Substitutions in a minibinder for arsenite methyltransferase

The target is arsenite methyltransferase from Actinomycetota: MSRDLMHSAEVKQLVRDAYRNIPATTAAVAHKLYSDEELAQVPQAAIDRALGVADHLRFAAIRSGETVLDLGCGGGIDTILAARRTGPSGRVIALDFLPEMLQRTARAVAQAGLGNVEMLDGEMEAIPLPDHQVDLIISNGVINLSPRKARVMAECARVLRPGGRFCVADLTVGQEDLPPEILTQPAAWAGCVAGALAEEDFVRKLERAGFREVQVPYRQPMSVDDCSLYPLFSPEVIQLMRELIPPERQQAVAVSIVIRAQCAGE

The starting minibinder is: MNIDDVIEKIFERAKKDPKNYRRIILEELEVALKNGIISPEKAEIIREMAKGADPLGPPYFDYTTIILDRLAR

Co-folded model of the target and the binder:
């Protein structure tokens, strides 16, 4: 189509439908991931739509005056927190390809009284920014949805200034940790684990894209029960996980991680 | 050659010939198999996905590519 043949109107509609089936509120997720101090800084509307898998902002070291790109801004929690931390001399670019998510983020930003956030309609695989425009890229649980993860990493490296930073949260799943029967079921479409890489593969893709100093400062194992608390894990996927994953492995079927890295300097 | 090269080749070819997306995935899968990027057992999983659970259609092929990336080494 106009942006990427792999993201046709039908593909975008299937992704939209998956996100539309999320319950009216996911505030319990926000309270699990973020401190009370962080959540006090965010409108309730953004808290009610929390979709992330970790609090990567604990590790992002956002500085006053920085330009931050939020890949897949969702309901706006990370965008708003980043905008407060970089301050009025900095800015946040909130990117999403789903108009509904951009609208939610824009409303939450307005409720928060913030003037340093820019909405950007775009795809991670072809970020509509020139080279060397941002100081930091953040993302929370969306890179796993891309069929072109290496391209996403390359686009991140491209738009970062030399010495710019990457700090993202996502799920990882070992290559052998999910039975193929789960991966091939139509019910697996909604689960964010279906696209999850092993940690070492995620790290390797970053290194191939030219990132250095790759670190994983946070790892939190997730059980099947933990996954069932997240609205993107459909009841059908959870049922398959309980049926097909050996009981001894159900205590850690995925790992939520934060990955930090730095673009090479000039 | 690595899996990232295979994935990008699928997308390069599909951009120029989107009606043959299934065939393109299957051809590039055989390249990956020949180069040891994916095991024969895992390649068969991808072949079954690329047949499509009738009638999955184009969004299924994007999902097939996601799973190919996950299953490769």
């Amino acid at each position: 189509m106009s942006r990427d043949l792999m993201h046709s109107a039908e593909v975008k509609q299937l992704v939209r439908d998956a996100y539309r089936n999320i319950p009216a509120t996911t505030a319990a997720v926000a309270h699990k991931l973020y401190s009370d101090e962080e959540l006090a800084q965010v409108p309730q509307a953004a808290i009610d739509r929390a979709l992330g898998v970790a609090d990567h902002l604990r590790f992002a070291a956002i500085r006053s005056g920085e330009t931050v790109l939020d890949l897949g801004c969702g309901g706006g929690i990370d965008t708003i927190l980043a905008a407060r931390r970089t301050g009025p001399s900095g800015r946040v670019i909130a990117l999403d390809f789903l108009p509904e998510m951009l609208q939610r983020t824009a409303r939450a930003v307005a409720q928060a009284g913030l003037g340093n956030v820019e909405m950007l309609d775009g795809e991670m695989e072809a970020i509509p920014l020139p080279d060397h425009q941002v100081d930091l890229i953040i993302s929370n649980g969306v890179i796993n949805l891309s069929p072109r993860k290496a391209r996403v990493m390359a686009e991140c490296a491209r738009v970062l200034r030399p010495g710019g930073r990457f700090c993202v949260a996502d799920l990882t799943v070992g290559q052998e940790d999910l039975p193929p029967e789960i991966l091939t079921q139509p019910a697996a479409w909604a689960g964010c684990v279906a696209g999850a890489l092993a940690e070492e593969d995620f790290v390797r893709k970053l290194e191939r894209a030219g990132f250095r100093e790759v670190q994983v400062p946070y790892r939190q194992p997730m059980s099947v029960d933990d996954c069932s608390l997240y609205p993107l894990f459909s009841p059908e996927v959870i049922q398959l996980m309980r049926e097909l994953i050996p009981p001894e492995r159900q205590q850690a079927v995925a790992v939520s991680i934060v990955i930090r890295a730095q673009c090479a300097g000039e | 050659m690595n899996i990232d090269d295979v994935i990008e080749k699928i997308f390069e070819r599909a951009k120029k010939d989107p009606k043959n997306y299934r065939r393109i995935i299957l051809e590039e899968l055989e390249v990956a198999l020949k180069n040891g990027i994916i095991s024969p057992e895992k390649a068969e999983i991808i072949r079954e996905m690329a047949k499509g659970a009738d009638p999955l259609g184009p969004p299924y092929f994007d999902y097939t590519t996601i799973i190919l990336d996950r299953l490769a080494r």

Every structure and binding outcome here is a computed prediction, with no experimental measurement behind it.

Is binding enhanced by changing the binder's alanine 14 to serine, lysine 15 to arginine and tyrosine 63 to serine? Result: no, it is predicted to diminish. Tyr63, in helix 4, hydrogen-bonds to the target's Leu183 backbone and rests against Trp189 and Ala194. Serine keeps only Trp189, and the binder shifts. Ser14 reaches the target's Met6, while Arg15 finds no steady partner. Losing the ring is a plausible cause, though this mutant does not isolate it. The starting design remains the incumbent.

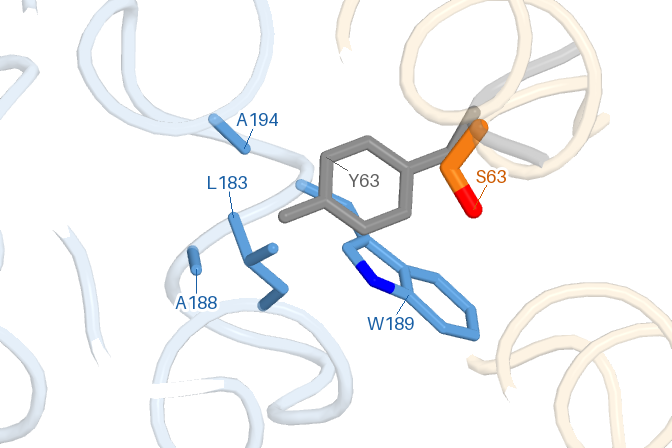
Tyrosine 63 to serine near the target's Leu183, Trp189 and Ala194, with the old side chain gray, the new one orange and target residues blue. In every panel, a dashed line is a polar contact in that particular model; the description keeps to bonds found in a majority of the models.

Does binding survive aspartate 4 to tryptophan, tyrosine 21 to asparagine and arginine 70 to glutamine? Result: no, it weakens greatly in the prediction. No reliable bound arrangement emerges. In the incumbent, Asp4 forms salt bridges with the target's Lys205 and Arg208, Tyr21 touches Met6, and Arg70 hydrogen-bonds to the backbone of Val173, Gly174 and Ala196. Any of these could matter.

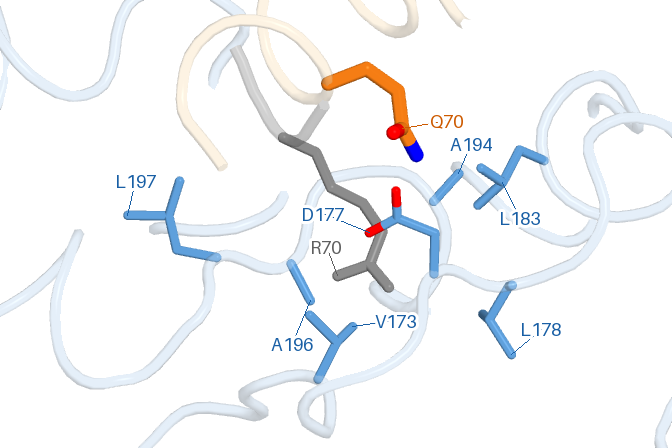
Arginine 70 to glutamine near the target's Val173, Leu183 and Ala196.

Is the asparagine 2 to tryptophan mutant better, worse or a tie? Result: a predicted tie. Asn2, just before helix 1, lies against the target's Arg208, and tryptophan extends that contact to Arg204. Aromatic rings can sit well against arginine, but this one brings no clear benefit and is not kept.

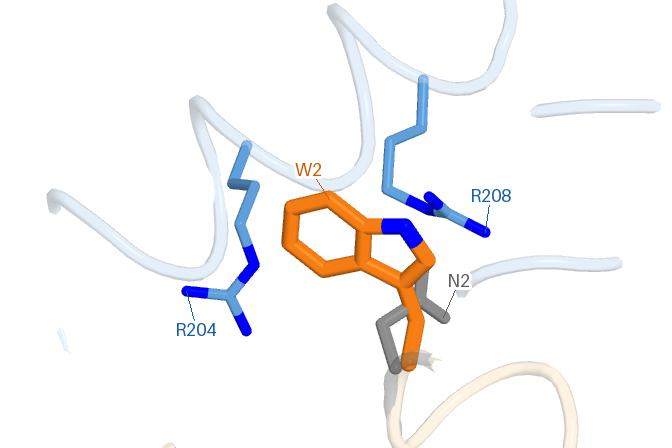
Asparagine 2 to tryptophan beside the target's Arg204 and Arg208.

Would lysine 15 to arginine, isoleucine 66 to asparagine and aspartate 69 to arginine improve the binder? Result: probably not; it looks far worse. Ile66 fits against the target's Ser146, Pro147 and Gly195, and Asp69 pairs with Lys205. In the mutant's shifted pose, Asn66 and Arg69 find new hydrogen bonds and Arg15 touches Met6. However, Arg69 puts positive charge near the target's Lys149 and Lys205, so repulsion may contribute.

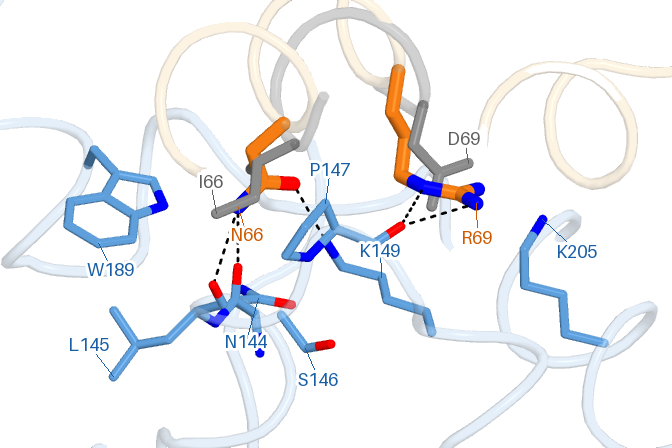
Isoleucine 66 to asparagine and aspartate 69 to arginine near the target's Pro147, Lys149 and Lys205.

Which way does binding move with arginine 70 to leucine? Result: sharply downward, by prediction. The model cannot place this mutant with confidence. Leucine's side chain cannot donate the hydrogen bonds that Arg70 offers the target's backbone, and since nothing else changes, the arginine appears to be an anchor.

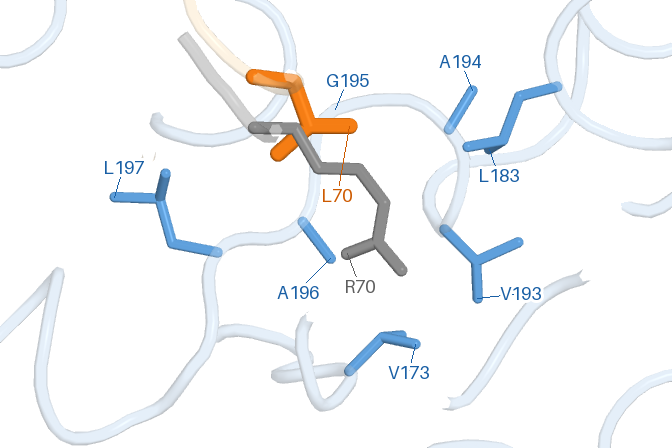
Arginine 70 to leucine, laid onto the incumbent's pose near the target's Val173 and Ala196.

Are alanine 14 to valine, aspartate 62 to serine and isoleucine 67 to proline harmful or helpful together? Result: very harmful to the modelled complex. Ile67 sits against the target's Leu183 and Ala194, whereas proline only grazes Trp189 and Ala194. Ser62 loses the aspartate's contact with Met6, Val14 hardly reaches it, and the binder moves. Proline lacks the backbone hydrogen a helix needs, so it may distort helix 4.

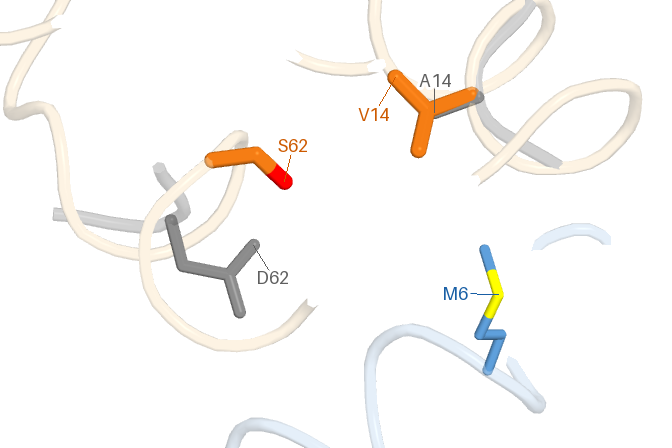
Aspartate 62 to serine and alanine 14 to valine near the target's Met6, with the old binder laid onto the new pose.

Is binding enhanced by tyrosine 63 to aspartate, alanine 72 to methionine and arginine 73 to histidine? Result: no, it is predicted to fall steeply. No dependable pose is found. In the incumbent, Ala72 makes a backbone hydrogen bond to the target's Gln175, and Arg73 pairs with Asp201. Aspartate seems ill suited to Tyr63's nonpolar neighbors, but the other substitutions may share the blame.

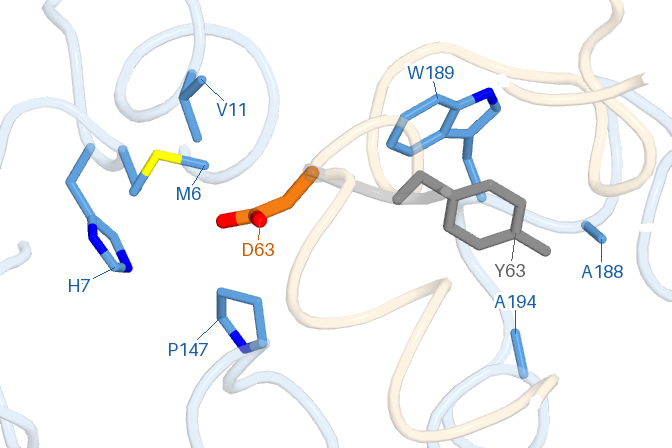
Tyrosine 63 to aspartate, laid onto the incumbent's pose near the target's Trp189 and Ala194.

Does binding survive threonine 65 to isoleucine? Result: yes, and it is predicted to improve. Thr65, in helix 4, only brushes the target's Pro147, while isoleucine settles against it. A larger, nonpolar side chain probably covers the proline ring better, even though the binder's Ile7 loses touch with the target's Arg148. This mutant becomes the incumbent.

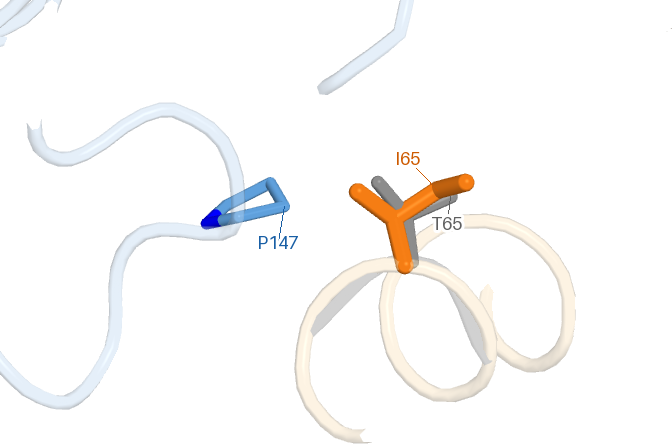
Threonine 65 to isoleucine beside the target's Pro147.

Is the proline 58 to glycine mutant better, worse or a tie? Result: a tie in the model. Pro58, in the loop before helix 4, skims the target's Ser8 and Glu10. Glycine makes no lasting contact, and the binder's Pro59 leaves the target's Val11. These light contacts seem dispensable, and the incumbent stays.

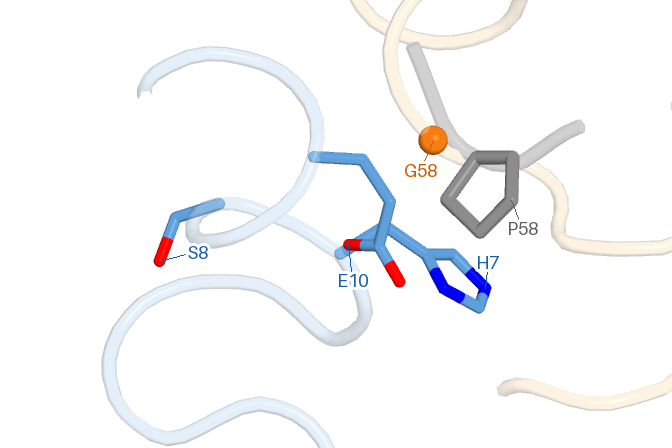
Proline 58 to glycine near the target's His7, Ser8 and Glu10.

Would glutamate 8 to aspartate, tyrosine 60 to phenylalanine and arginine 70 to leucine improve the binder? Result: probably not; it looks worse. Asp8 preserves the salt bridge to the target's Arg148, and neither ring at position 60 makes steady contact. This time the Leu70 mutant docks, with the leucine against the target's Gln175 and Leu197, but the missing arginine hydrogen bonds remain the likeliest cost.

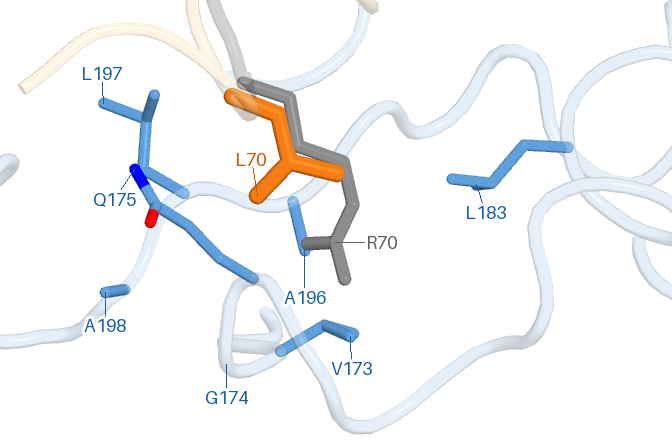
Arginine 70 to leucine near the target's Val173, Gln175 and Leu197.

Which way does binding move with glutamate 8 to lysine? Result: far downward in the prediction. The mutant has no trustworthy pose. Glu8, in helix 1, pairs with the target's Arg148, with Arg151 nearby. Reversing its charge probably turns attraction into repulsion.

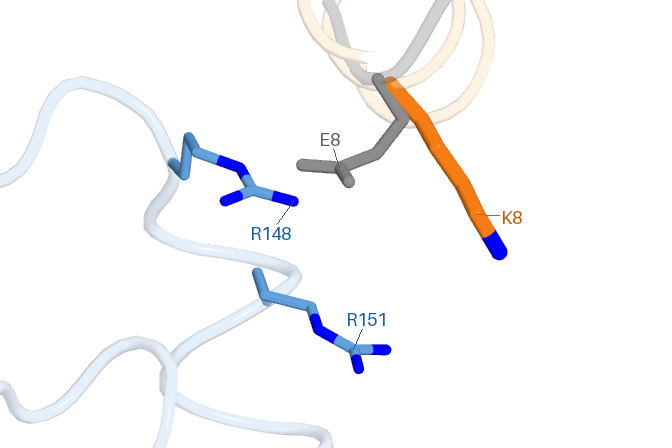
Glutamate 8 to lysine, laid onto the incumbent's pose near the target's Arg148 and Arg151.

Are isoleucine 3 to proline, aspartate 62 to glutamate and arginine 70 to methionine harmful or helpful together? Result: harmful to predicted binding. Pro3 gives up a faint contact with the target's Lys205, while Glu62 keeps Pro147 and adds Val11. Met70 lies against the target's Leu183 and Ala194, and its backbone bonds to Gln175. Nonpolar packing again seems a poor replacement for arginine's hydrogen bonds, though that swap is not tested alone.

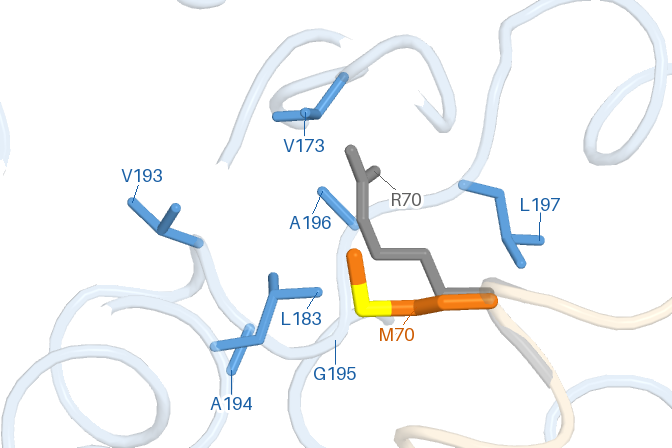
Arginine 70 to methionine near the target's Val173, Leu183 and Ala194.

Is binding enhanced by phenylalanine 11 to glutamine? Result: no, it is expected to be much diminished. Phe11, in helix 1, covers the target's Pro147 and Arg148, and glutamine retains only Arg148. The binder's Tyr63 also loses its hydrogen bond to the target's Leu183. A flat, nonpolar ring probably suits this surface and helps seat the rest of the binder.

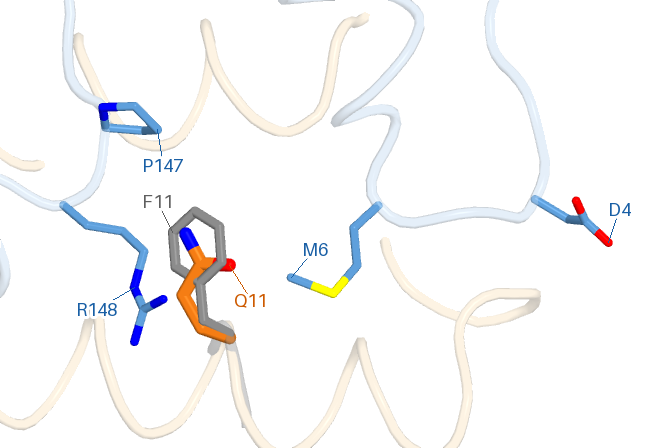
Phenylalanine 11 to glutamine near the target's Met6, Pro147 and Arg148.

Does binding survive tyrosine 21 to arginine, tyrosine 60 to histidine and threonine 64 to valine? Result: yes, and the prediction improves. None of the replaced residues holds a steady target contact in the incumbent. Now Arg21, in helix 2, reaches the target's Met6, and His60, in the loop, meets Val11 and Leu14; Val64 still has no partner. The binder's Glu8 also gains a salt bridge to the target's Arg151. Better coverage near the start of the target chain may explain the gain, but no single substitution can be credited. All three enter the new incumbent.

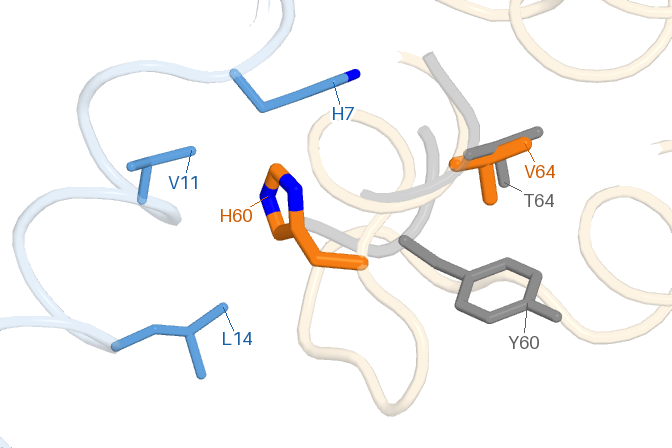
Tyrosine 60 to histidine and threonine 64 to valine near the target's His7, Val11 and Leu14.

Is a mutant with proline 58 to arginine, aspartate 62 to valine and alanine 72 to leucine better, worse or a tie? Result: predicted to be far worse. Pro58 now rests on the target's Pro186 and Trp189, and arginine trades these for glancing contacts with Met6 and Glu10. Val62 keeps Pro147 and adds Met6, but Leu72 loses the backbone bond to Gln175. Salt bridges to the target's Arg151 and Glu176 also vanish, suggesting a widespread disturbance.

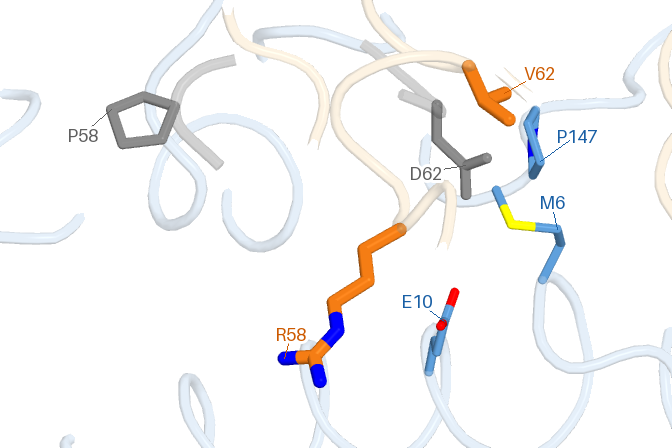
Aspartate 62 to valine and proline 58 to arginine near the target's Met6, Glu10 and Pro147, with the old binder laid onto the new pose.

Would isoleucine 66 to methionine, arginine 70 to glutamate and alanine 72 to phenylalanine improve the binder? Result: probably not; it looks much worse. The binder shifts, with Met66 trading the target's Gly195 for Leu145 and Phe72 losing the bond to Gln175. Glu70 makes only marginal contacts. Its carboxylate cannot donate hydrogen bonds to backbone carbonyls, which may account for part of the drop.

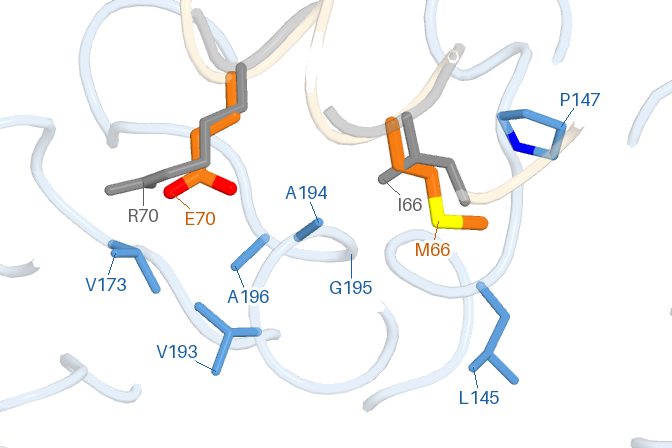
Arginine 70 to glutamate and isoleucine 66 to methionine near the target's Leu145, Pro147, Val173 and Ala196.

The best design carries threonine 65 to isoleucine, tyrosine 21 to arginine, tyrosine 60 to histidine and threonine 64 to valine. It is predicted to bind better than the start, with a confidently modelled interface.

Its sequence is: MNIDDVIEKIFERAKKDPKNRRRIILEELEVALKNGIISPEKAEIIREMAKGADPLGPPHFDYVIIILDRLAR

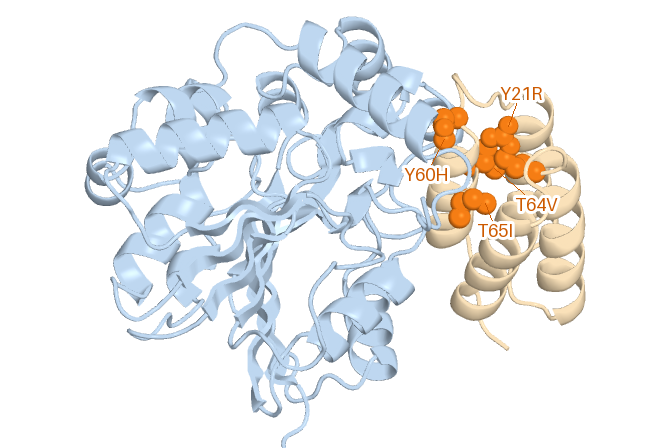
The final complex, with the target pale blue, the binder pale orange and side chains that differ from the start as orange spheres.

The predictions favor arginine at binder position 70, hydrogen-bonding to the target's backbone at Val173, Gly174 and Ala196; every mutant replacing it fares worse. They also favor an acid at position 8 facing the target's Arg148 and Arg151, and nonpolar cover for its Pro147 from the binder's Phe11 and Ile65.

Evidence from combined substitutions is less certain. It supports keeping the binder's Tyr63, Ile66 and Ile67 against the surface formed by the target's Pro147, Leu183, Trp189 and Ala194, acids at positions 4 and 69 near the target's Lys205, and a small residue at 72. The binder's Arg21 and His60 may help by reaching the target's Met6, Val11 and Leu14. The models argue against positive charge facing the target's basic patch, polar replacements for the binder's Phe11 or Tyr63, and proline within helix 4.